The starting design is a helical minibinder modelled against an archaeal peroxiredoxin, with its first two helices lying across a patch of the target's loops and helices.

Target sequence: MLNVGDKAPDFTLMAYDRSMVTLSEHTGNRIILAFYPAAFTGVCTTEICTFSDSLTKLSESDTIIFGISADNVFANKIFAEQNNIKFPLLCDVERTAIKAYGVDIENFGAPGYVASQRSIFVIEEDGSIGYVWIAENPGIEPKYSEVFDYIKS

Starting binder: HRLSSSSSSSRASRRLMRDLQALIFRMVDNGEDAGTFRKYQDSLLEDLDADGYDPSAKAEARALFDGFLDFLDDNPDARRARHH

All structures and outcomes here come from computational prediction rather than measurement, so real binding may differ.

On the binder's first helix, L23, M27 and N30 gather around target F40, while R26 and D19 form salt bridges with target D71 and R95. On the second, Y40 and L44 lean on target F74, and D47 and D51 pair with target R18. Each variant is compared with the parent sequence, the best design up to that point.

As far as binding the target goes, R26Y+Y40H is predicted to be detrimental. Binder R26 touches target A38, hydrogen-bonds to the A39 backbone and pairs with D71, a salt bridge tyrosine cannot make. Histidine offers target F74 and I78 a smaller, more polar ring than binder Y40. The variant has no reliable pose, and either mutation could be responsible.

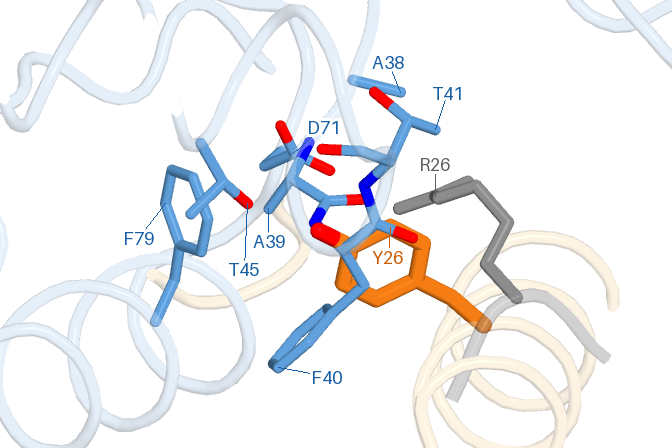
R26Y overlaid on the parent's pose near target A38, A39 and D71, with the old side chain gray, the new one orange and target residues blue. Dashes in these pictures mark polar contacts in a single prediction; the description keeps to bonds found in a majority of the models.

Following D19E+F65E, the target is expected to be bound worse than by the parent sequence. Glutamate keeps the charge that binder D19 presents to target R95, but reaches farther. F65, on the binder's third helix, has no steady target contact, so a charge there might instead disturb the fold. No dependable pose emerges to settle the question.

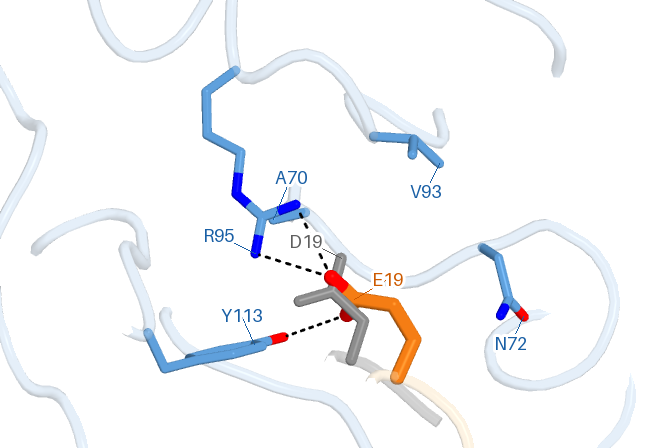
D19E beside target V93, R95 and Y113.

D19S+L44F likely makes a poorer binder. Serine gives up the charge facing target R95, and phenylalanine adds bulk where binder L44 meets target F74. The model cannot place this variant with confidence.

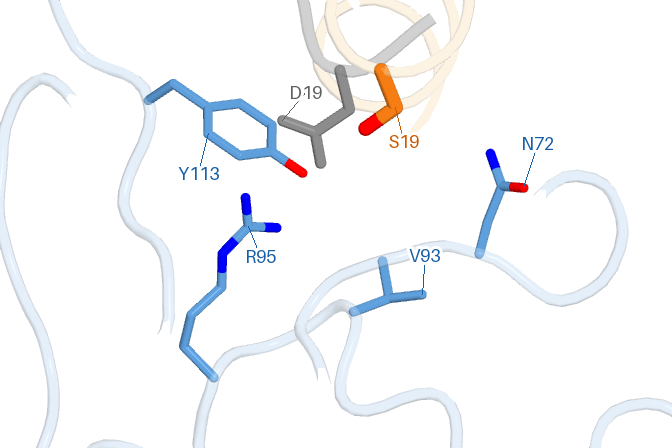
D19S near target N72, R95 and Y113.

The predicted effect of D19E+A50T is unfavorable. Binder A50, on the second helix, has no stable contact to lose, and the pose is again uncertain. A second setback with D19E casts suspicion on the longer acid without isolating it.

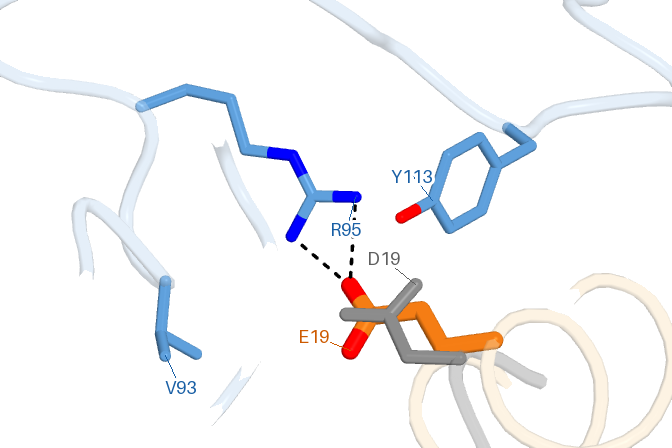
D19E with target V93, R95 and Y113.

For binding the target, R15L+D47V is computed to be neutral. Leucine removes a positive binder charge close to target R95 and makes no lasting contact itself. Valine exchanges the salt bridge between binder D47 and target R18 for contact with target F74. Gains and losses may cancel, and the parent sequence stays.

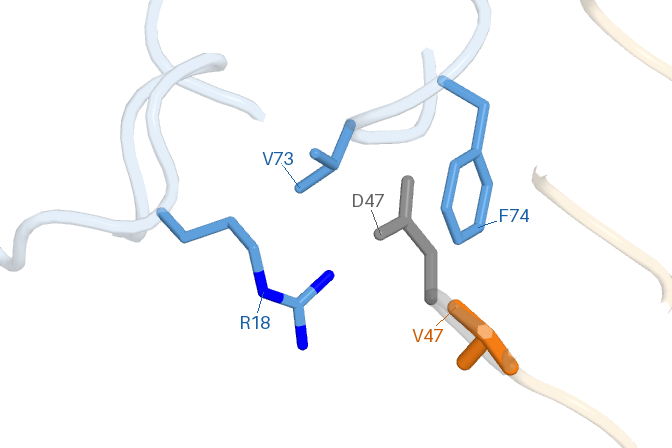
D47V next to target R18, V73 and F74.

With D19K+A50W, the target should be bound less well, according to the model. Lysine puts a positive charge where binder D19 pairs with target R95, suggesting repulsion, while tryptophan adds a large ring at a position previously out of contact. No convincing pose is found.

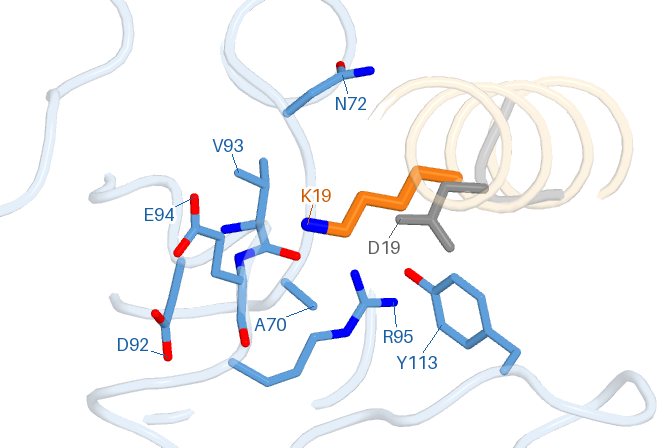
D19K overlaid on the parent's pose, near target E94, R95 and Y113.

R18P+Y40F is likely on par with the parent sequence. Proline loses binder R18's contact with target G112, while phenylalanine keeps the tyrosine's contacts with target F74 and I78. Binder D19 and A22 let go of target Y113, and D19 of R95, but binder L16, T36 and K39 now reach target F74, Q82 and I78, respectively. The interface seems to shift without improving.

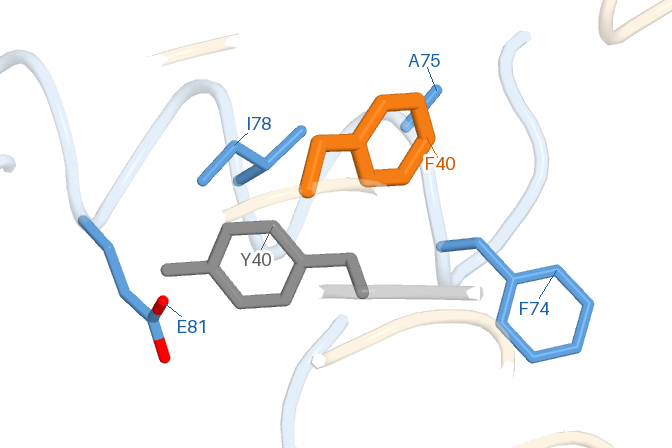
Y40F near target F74, A75 and I78.

R2P+Y40F has no appreciable predicted effect. Binder position 2 lies in a loop and holds no steady contact as either residue. The new phenylalanine rests against target F74, A75 and I78, so the tyrosine hydroxyl appears dispensable. Neither this variant nor the previous one is carried forward.

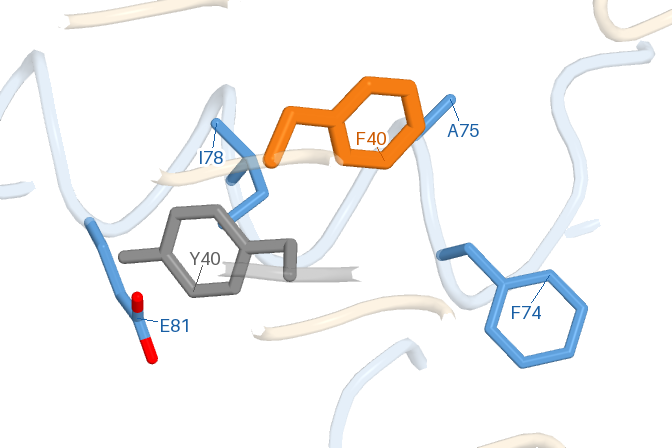
Y40F with target F74, A75, I78 and E81.

Where target binding is concerned, D19E+Y40R is predicted to be harmful. Besides lengthening the acid facing target R95, it replaces the binder ring against target F74 and I78 with a flexible, charged chain. That plausibly suits a hydrophobic surface poorly, although without a trustworthy pose the cause stays open.

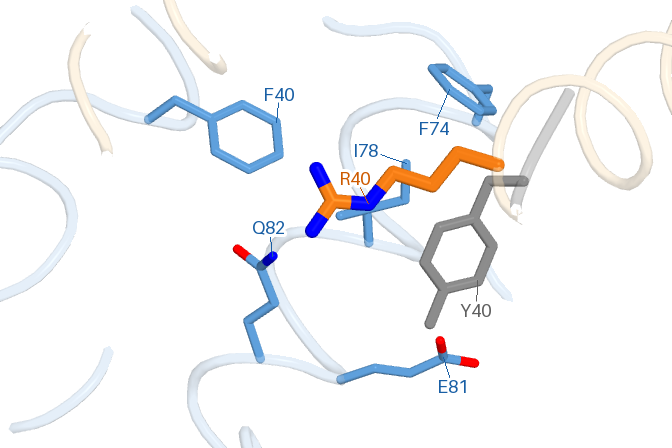
Y40R overlaid on the parent's pose, near target F74, I78 and E81.

Following S6R+A22L, the target is expected to be bound better. Binder position 6 makes no steady contact before or after. On the first helix, A22 touches only target Y113, whereas leucine also reaches A110, a plausible source of the gain. Binder R15 now pairs with target E94, D47 pairs with target K77, and L16 meets target F74. Binder D19 loses its contacts with target R95 and Y113, so these are apparently not essential. This variant becomes the parent sequence.

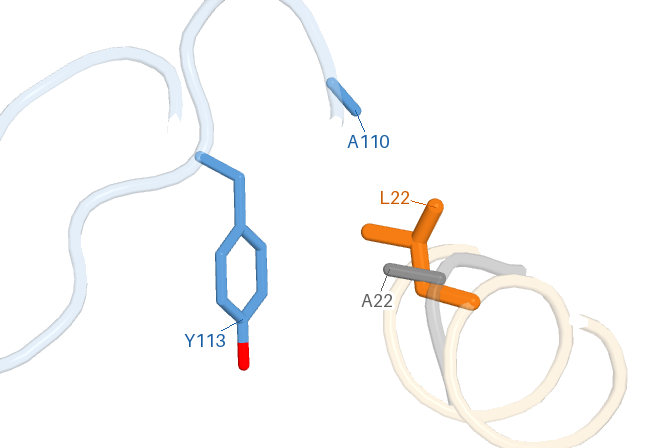
A22L beside target A110 and Y113.

R26F+D47E is likely a far poorer binder. Phenylalanine can reproduce neither binder R26's salt bridge to target D71 nor its hydrogen bond to the A39 backbone. Glutamate preserves the charge of binder D47 but may fit less well between target F74 and K77. The pose becomes unreliable.

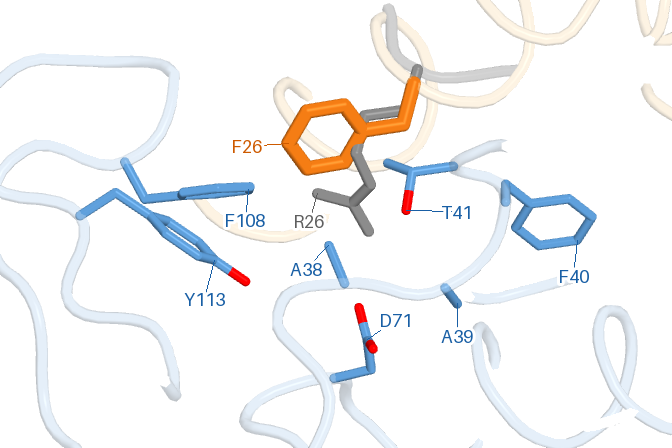
R26F near target A38, A39, F40 and D71.

The modelled effect of D47F+L48M is strongly unfavorable. Both positions on the binder's second helix touch target F74 in the parent. Phenylalanine forfeits the salt bridge to target K77 and may crowd the site, while methionine is more flexible than leucine. No credible pose is available to separate these effects.

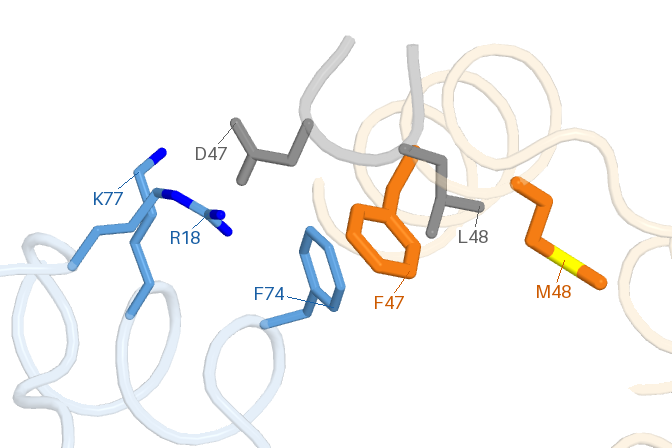
D47F+L48M near target R18, F74 and K77.

As far as binding goes, Y40F+D51M is predicted to be highly beneficial. Phenylalanine keeps contact with target F74 and I78, losing the hydrogen bond that binder Y40 makes to the target A75 backbone in this parent. Methionine trades binder D51's salt bridge with target R18 for packing against R18, V73 and F74. Binder K39 and Y53 also reach target I78 and F74, respectively. The earlier neutral variants containing Y40F point toward methionine's nonpolar contacts as the main gain, though those had a different parent. Both mutations are carried forward.

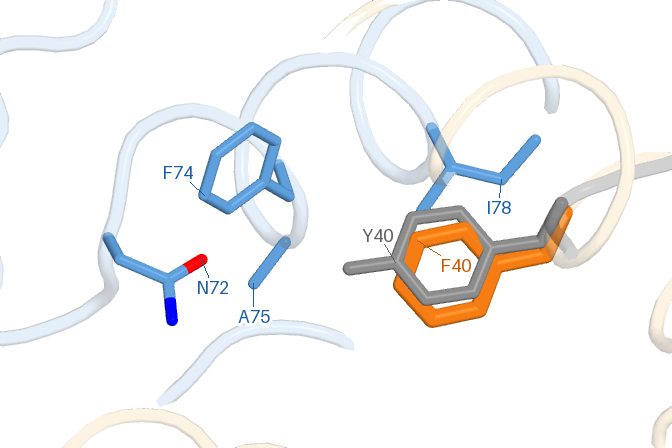
Y40F among target N72, F74, A75 and I78.

After L23T+A50E, the target is expected to be bound more tightly. The smaller threonine keeps binder L23's contact with target A75 but leaves target F40. Binder A50 only grazes target R18, whereas glutamate forms a salt bridge, perhaps replacing the one surrendered at position 51. Binder R26 gains target T41 while losing its hydrogen bond to A39, and binder F40 gains target A75. The pair enters the parent sequence, with the credit undivided.

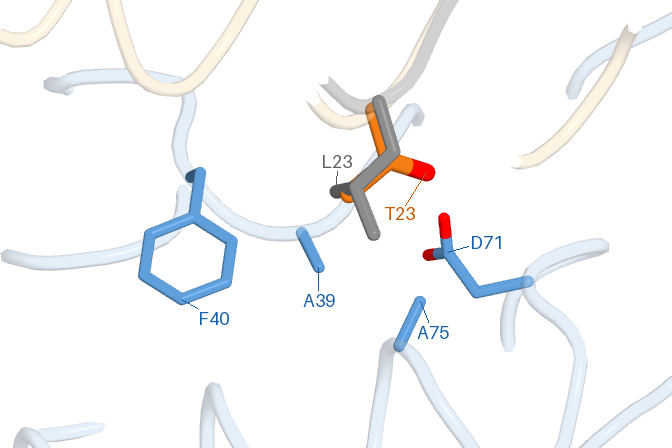
L23T near target A39, F40, D71 and A75.

L16W+D47L likely gives a much weaker binder. Tryptophan still touches target F74, as binder L16 does. Leucine at 47 contacts target R18, V73 and F74 but cannot pair with K77, and binder R26 slips away from target T41. The lost salt bridge or crowding around F74 may contribute, but the contacts do not fully explain so large a drop.

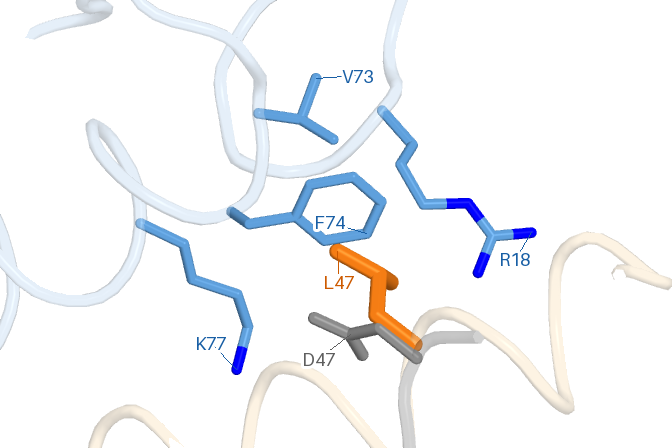
D47L beside target R18, V73, F74 and K77.

R26T+T36Y is computed to be very unfavorable. Threonine at 26 retains only target F40, losing A38, T41 and the D71 salt bridge. Tyrosine at 36 touches target F40, I78 and Q82 but drops the hydrogen bond to Q82. Binder L16 gains target N72, T23 moves from target A75 to F40, and E32 leaves target F40. The added packing seemingly cannot make up for the lost polar interactions.

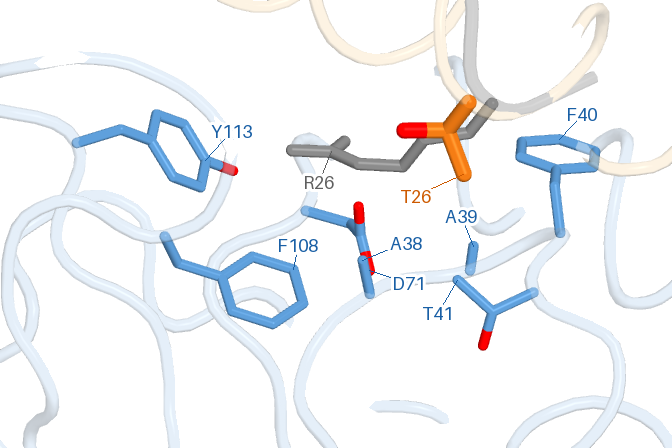
R26T near target A38, F40, T41 and D71.

The best design overall carries S6R+A22L+L23T+Y40F+A50E+D51M. It has a confidently modelled interface and is predicted to bind far better than the start.

Final binder: HRLSSRSSSSRASRRLMRDLQLTIFRMVDNGEDAGTFRKFQDSLLEDLDEMGYDPSAKAEARALFDGFLDFLDDNPDARRARHH

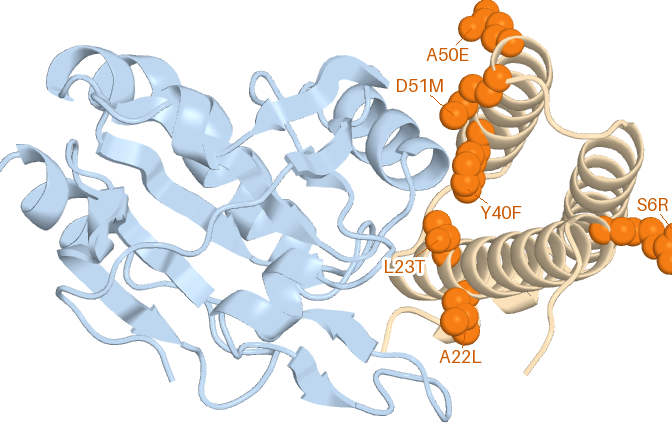
The whole final complex, with the target pale blue, the binder pale orange and side chains that differ from the start as orange spheres.

For this target, the predictions favor largely nonpolar cover around its F74, supplied by binder L16, F40, L44, L48, M51 and Y53. They also favor leucine at binder position 22 against target A110 and Y113, with binder M27, N30 and E32 around target F40. Arginine at 26, paired with target D71, looks worth keeping, since every variant replacing it fares worse. Binder R15, D47 and E50 complement target E94, K77 and R18, respectively, while binder T36 hydrogen-bonds to target Q82.

The predictions discourage histidine or arginine at binder position 40, longer side chains at 47 and extra bulk at 16. Variants changing D19 also fare poorly, although its contacts are absent from the best design. Because mutations always come in pairs here, each of these preferences remains an inference.